# Side-chain requirements of a minibinder against hemocytin

The target is the F5/8 type C domain of hemocytin from the silkworm, Bombyx mori. The binding site is formed by surface loops that present aromatic, aliphatic, polar and acidic side chains.

Target sequence: CSPDNYIDLVMGDEPLPDTAFSASSEFSEIFAPHNARLNRGPTNSGAGSWNPKVNNDKQYIQVELPRREPIYGVVLQGSPIFDQYVTSYEIMYGDDGNTFSTVDGPDGKPKIFRGPIDNTHPVKQMISPPIEAKVVRIRPLTWHDEISLRLEIIGC

Starting design, a 66-residue helical minibinder: RERLERLDPRRLRRLRERYAPEYVEAALDQLEEVAERFGPDAEFDDVTLLEILVAYYAKKAERDRR

Backbone model:
């Protein structure tokens, strides 16, 4: 797949339904995982980001795609309202929601992806080689103030 | 606090029942400034933004106690 043909799997021509999103926890319904959509702001249904119940490195948000896709990257963004953003994270992936692999670095250990440096500007990270997955998880490792994110998934 | 007079009183009362008064008051103090960042075309009303701000202050206070 050439870069000119990359597509947005979350907010593309047919945005994913709210039911495609889930998480380890949510602070409240206002911060539910389905709010975590790249470049979206708050609405009458929520704050426009996912925030977990507690801020630790055991939390994750995940997205289930309608079908197995080649995944070329992810884009993370912080909160649309607060100076909160995830500064580093791991990516996990699978097909059935029960068994997951990690995206590993060249040393065979989980790759640590660098996130945003502020709450507003999205930061894209490519996955090379691409993975094949139906389910993608983001696991925050470090953050500024609180864990808060919006995301997109790059396919082809 | 001109926005307070425009808030739906039923929704405001429910919010005051759910959260400690100090968080609601802190959120009210910031409501106008934060709302202005999004302008008149925002996809949310002021009570919804207030709920988001109250939730933030409550979460921050819980973190600071630990």

None of the binders has been made or assayed, so all structures and binding effects are predictions.

Initially, binder helix 3 and the following loop meet the target between Arg40 and Asn44. Helix 4 crosses target Ile30, Ile81 and Phe82 to reach Phe27, Asp145 and Glu146. Each trial modifies, and is compared with, the best design so far, called the template.

## Helix 4 and the preceding loop

Trial 1 puts isoleucine in place of Ala55 in helix 4, and predicted binding stays about level. The alanine only grazes target Phe27, whereas isoleucine rests against target Ile30. Helix 4 gains further contacts, but the binder loop loses its hold on target Arg40 and Thr43, which may offset them. The template is unchanged.

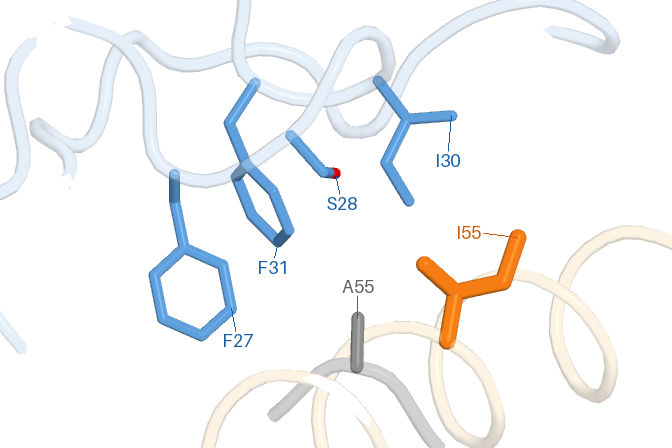
Isoleucine (orange) in place of Ala55 (gray), with target Phe27, Ser28, Ile30 and Phe31 in blue. Dashes in these pictures mark polar contacts in a single prediction; a bond that most other predictions lack is treated as absent in the text.

In trial 2, tyrosine in place of Phe44 in the binder loop probably does little to alter affinity, according to the model. Phenylalanine lies against target Pro42 and Thr43. The tyrosine cannot be placed reliably, so the effect of its added hydroxyl is unresolved, and phenylalanine stays.

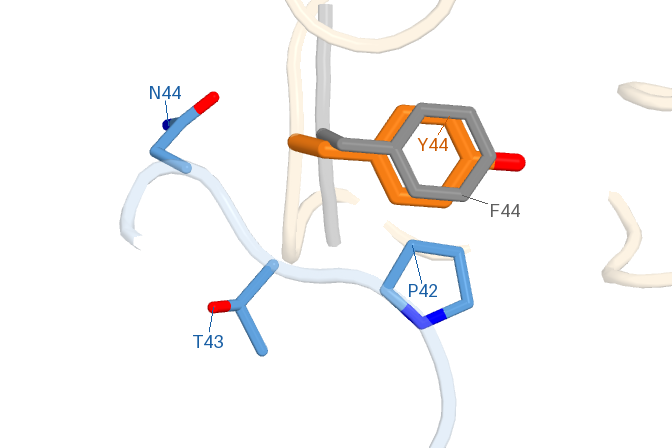
Tyrosine in place of Phe44, beside target Pro42, Thr43 and Asn44.

With tyrosine in place of Glu43 and threonine in place of Phe44, as in trial 3, binding would be expected to remain much the same. Binder position 43 gives up a salt bridge to target Arg40 and a backbone hydrogen bond to target Asn44, a residue that the threonine scarcely reaches. The new tyrosine, however, covers target Pro42, so one ring may be standing in for the other. Neither replacement is kept.

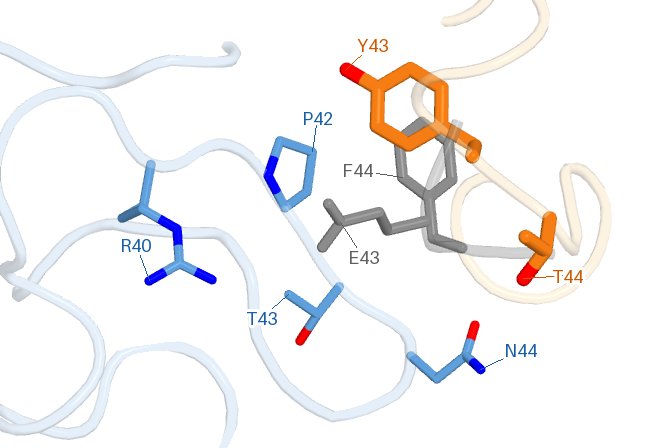
Tyrosine in place of Glu43 and threonine in place of Phe44, with target Arg40, Pro42, Thr43 and Asn44.

Trial 4 combines arginine in place of Glu33, aspartate in place of Thr48 and alanine in place of Lys59, and predicted affinity rises. Position 33, in helix 3, has no lasting target contact in either form. In helix 4, aspartate still touches target Asn44 but lacks the threonine's hydrogen bond, and alanine stays against target Phe27 without the lysine's salt bridge to Glu146. Meanwhile, binder Gln30 engages target Ile81 and Phe82, and binder Val34 meets Ile81. Better seating of helix 3 may outweigh the losses, although no single replacement can be credited. All three enter the template.

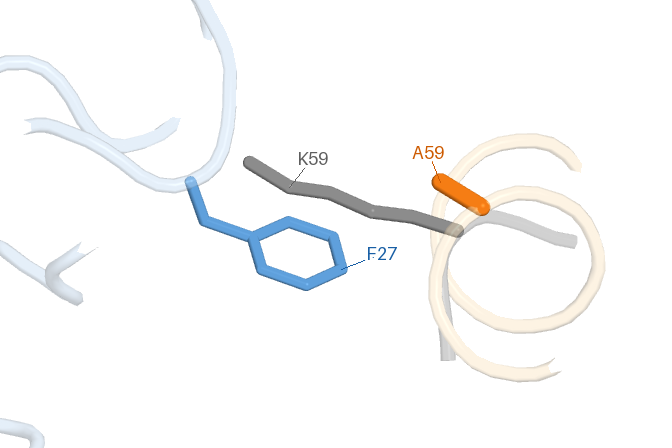
Alanine in place of Lys59 near target Phe27, with the old binder superposed on the new pose.

## Helix 3 and its surroundings

The trial 5 variant, with arginine in place of both Glu17 and Ala20 and leucine in place of Val24, is modelled as neither clearly stronger nor weaker than the template. These positions run from helix 2 into helix 3 and make no persistent target contact before or after, which probably explains the result. The replacements are set aside.

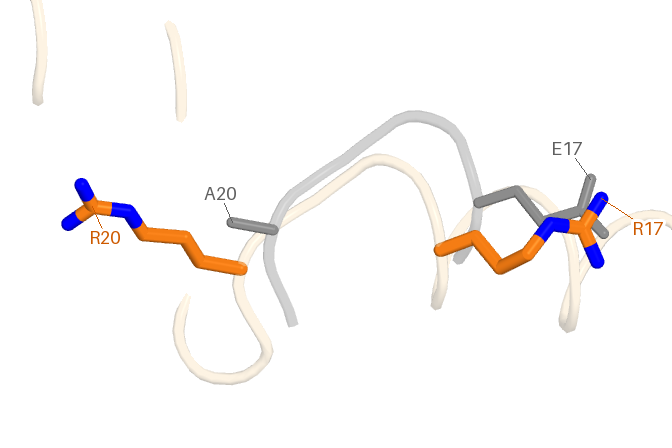
Arginine in place of Glu17 and Ala20, with no target residue near enough to be drawn.

Given alanine in place of Gln30 in trial 6, predicted binding rises. This helix 3 glutamine hydrogen-bonds to the backbone of target Ile81 and leans on Phe82, while alanine merely brushes Ile81. The local contacts therefore do not explain the gain. Elsewhere, binder Leu53 now reaches target Ile81 and binder Lys60 reaches target Glu146, suggesting a favorable adjustment of helix 4. The alanine is carried forward.

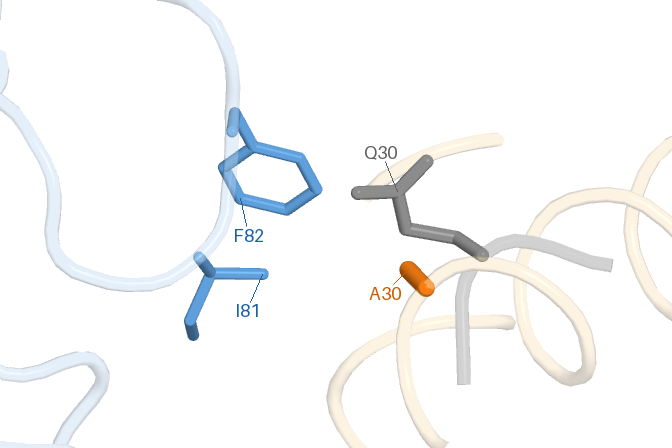
Alanine in place of Gln30, next to target Ile81 and Phe82.

## From target Asn44 to the acidic edge

In trial 7, isoleucine in place of Asp48 probably boosts affinity, per the model. In the current template the aspartate, early in helix 4, hardly touches target Asn44, whereas isoleucine fits against it. A branched nonpolar side chain plausibly covers this surface without the cost of stripping water from a carboxylate. Isoleucine joins the template.

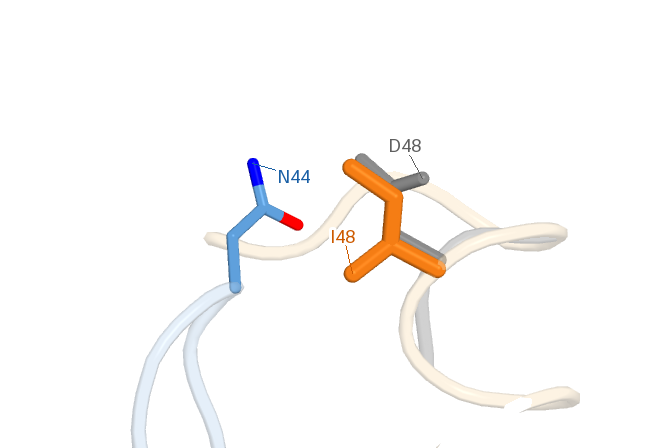
Isoleucine in place of Asp48, beside target Asn44.

If tyrosine were put in place of both Phe44 and Lys60, as trial 8 models, binding would be expected to suffer severely. The loop tyrosine preserves the contacts with target Pro42 and Thr43. In helix 4, tyrosine exchanges the lysine's salt bridges to target Asp145 and Glu146 for hydrogen bonds. Lost charge pairing seems the likelier cause, since tyrosine at binder position 44 is roughly neutral in trial 2, though on another template and with an uncertain pose. Both replacements are discarded.

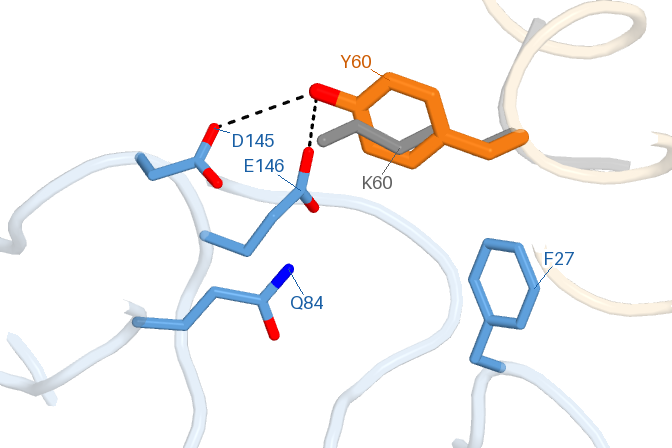
Tyrosine in place of Lys60, with target Phe27, Gln84, Asp145 and Glu146.

With lysine in place of Ala30 and glutamine in place of Ile52 in trial 9, computed affinity rises slightly. The lysine lies along target Ile81 and Phe82 and restores a hydrogen bond to the Ile81 backbone. The glutamine, in helix 4, keeps the contact with target Ile30 and adds a hydrogen bond to the backbone of target Asn44. Some packing on target Pro42 and Pro80 is lost, perhaps limiting the gain. The pair is adopted, with its individual contributions unresolved.

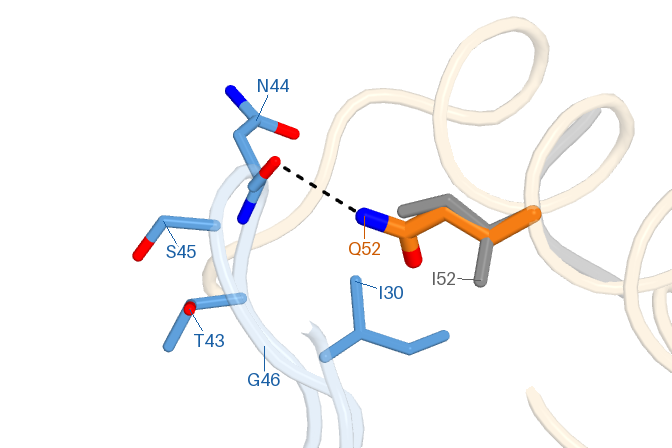
Glutamine in place of Ile52, with target Ile30 and the loop from Thr43 to Gly46.

Trial 10 introduces arginine in place of Glu2, methionine in place of Val47 and lysine in place of Ala59, and the variant is predicted to be the stronger binder. Positions 2 (helix 1) and 47 (helix 4) form no stable target contact before or after. The restored lysine lies on target Phe27, as alanine does, and also hydrogen-bonds to its backbone. That bond may help, but it is not isolated, and the set that removes this lysine in trial 4 is also favorable. All three replacements are retained.

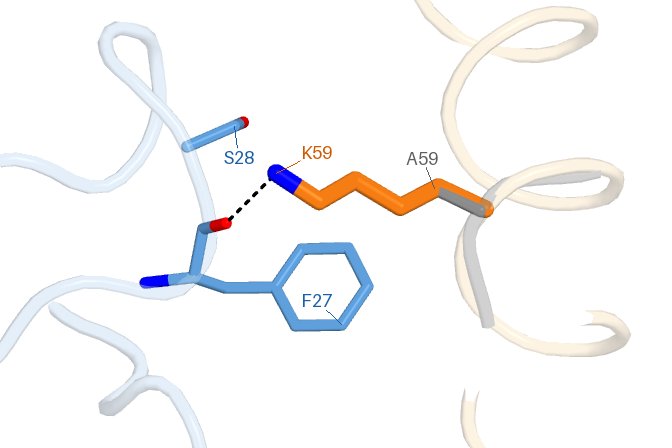
Lysine in place of Ala59, beside target Phe27 and Ser28.

## The surfaces around target Pro42 and Phe82

In trial 11, given threonine in place of Phe44, histidine in place of Ile48 and leucine in place of Tyr56, predicted binding drops sharply. In the template, the phenylalanine covers target Pro42 and Thr43, and the isoleucine covers target Asn44. The tyrosine, in helix 4, sits among target Phe27, Phe31 and Phe82 and hydrogen-bonds to Gln84. The variant has no dependable pose, so disruption of these patches is only an inference. The template stands.

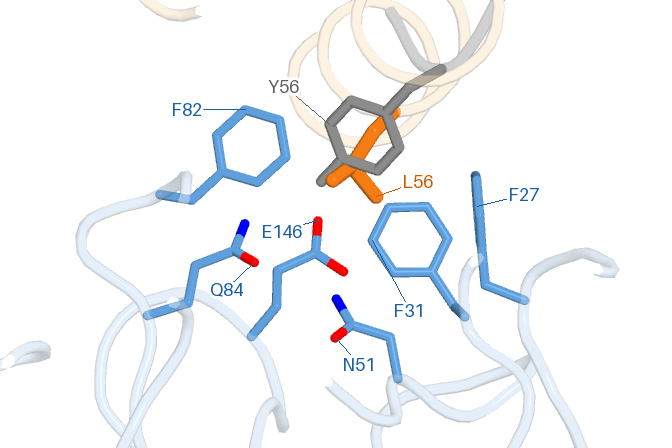
Leucine in place of Tyr56, with target residues including Phe27, Phe31, Phe82 and Gln84.

Trial 12 sets asparagine in place of Phe44, isoleucine in place of Tyr57 and phenylalanine in place of Arg63, which, according to the model, probably lowers affinity greatly. Asparagine hydrogen-bonds to the backbone of target Asn44 but abandons the ring's packing on Pro42 and Thr43. In helix 4, isoleucine maintains contact with target Phe82, whereas position 63 loses both target Phe27 and the salt bridge to Glu146. Binder Lys30 and Phe38 also lose contacts, so the damage may be distributed. No replacement is kept.

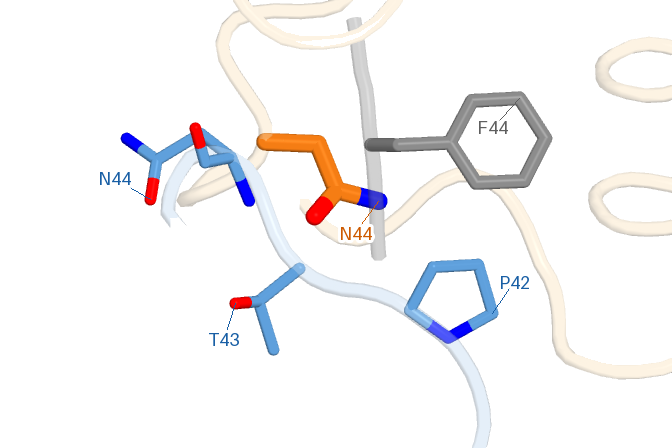
Asparagine in place of Phe44, with target Pro42, Thr43 and Asn44.

Were arginine put in place of both Lys30 and Glu43, and serine in place of Ile48, as in trial 13, predicted binding would be compromised. Binder Arg30 keeps the hydrogen bond to the backbone of target Ile81 but no longer packs against that residue, and binder position 43 remains marginal. Serine still meets target Asn44 but offers less nonpolar surface. Poorer packing may be responsible, despite new hydrogen bonds nearby. The template is retained.

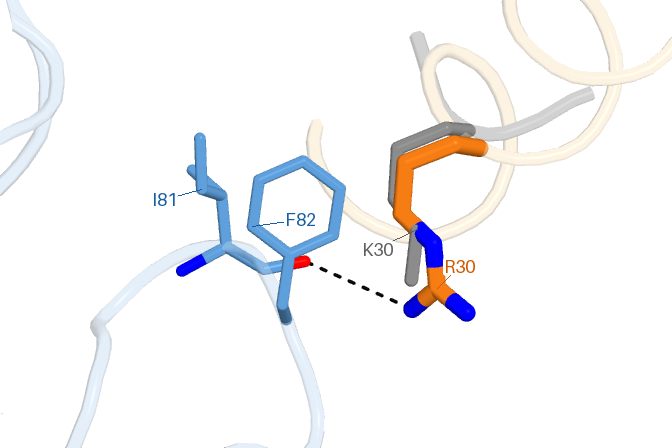
Arginine in place of Lys30, next to target Ile81 and Phe82.

With asparagine in place of Phe38, methionine in place of Phe44 and alanine in place of Leu53 in trial 14, computed affinity falls steeply. In the template, Phe38 of helix 3 rests on target Gly41 and Pro42, the loop phenylalanine also meets Pro42, and Leu53 of helix 4 touches target Phe82. Loss of hydrophobic packing is a plausible cause, but the variant's pose is too uncertain to confirm it. The variant is dropped.

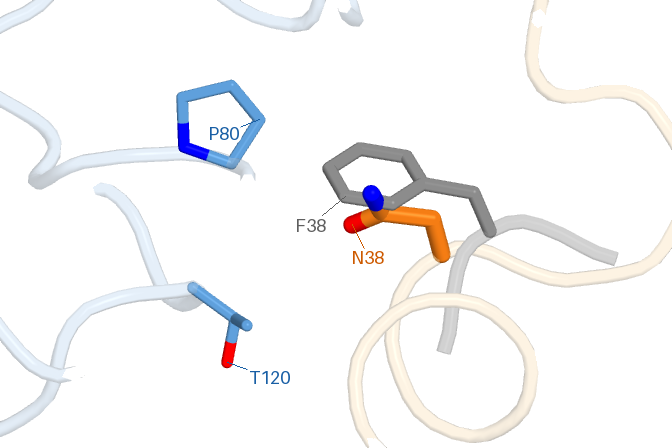
Asparagine in place of Phe38, with target Pro80 and Thr120 and the old binder superposed on the new pose.

The trial 15 variant, with asparagine in place of Tyr56, is predicted to be the weaker binder. Asparagine retains contact with target Phe31 but loses Phe27, Phe82 and the hydrogen bond to Gln84. Binder Lys59 also releases the backbone of target Phe27. A short amide apparently cannot span this aromatic cluster, and tyrosine stays.

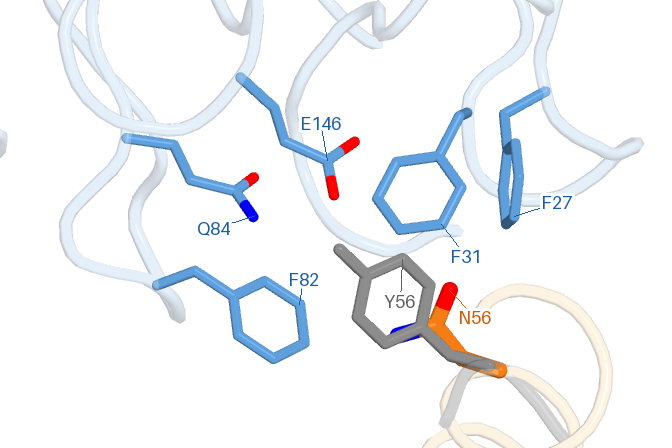
Asparagine in place of Tyr56, with target Phe27, Phe31, Phe82, Gln84 and Glu146.

## The interface as a whole

The best design is the template from trial 10, predicted to bind far better than the start. It differs from the start by carrying Arg2, Lys30, Arg33, Met47, Ile48 and Gln52, and its interface is modelled with confidence.

Final sequence: RRRLERLDPRRLRRLRERYAPEYVEAALDKLERVAERFGPDAEFDDMILLEQLVAYYAKKAERDRR

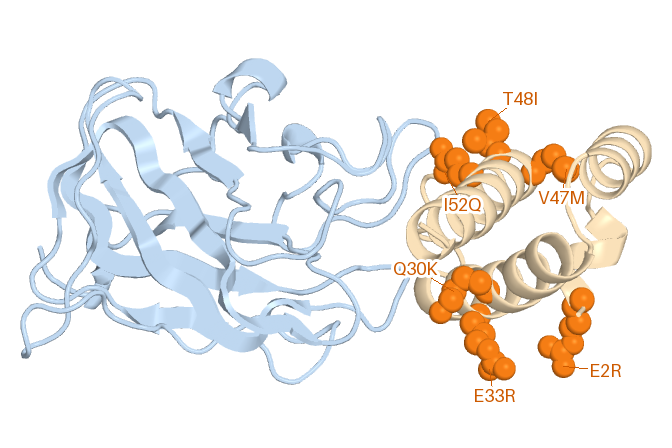
The final complex, with the target pale blue, the binder pale orange and side chains that differ from the start as orange spheres.

The predictions favor an aromatic and hydrophobic center, with binder Tyr56 among target Phe27, Phe31 and Phe82, and binder Ile48 against target Asn44. Single replacements support both choices. Combined replacements suggest keeping binder Phe38 and a loop aromatic such as Phe44 over target Pro42, and binder Leu53 on target Phe82.

Around this center, they favor positive side chains at binder positions 60 and 63, facing target Glu146. Binder Lys30, Gln52 and Lys59 combine packing with hydrogen bonds to the target backbone, although their separate value is uncertain and position 30 also accepts alanine. The changes to avoid are shrinking Tyr56, returning a small polar or acidic residue to position 48, removing positive charge opposite the acidic edge, and giving up several hydrophobic contacts at once.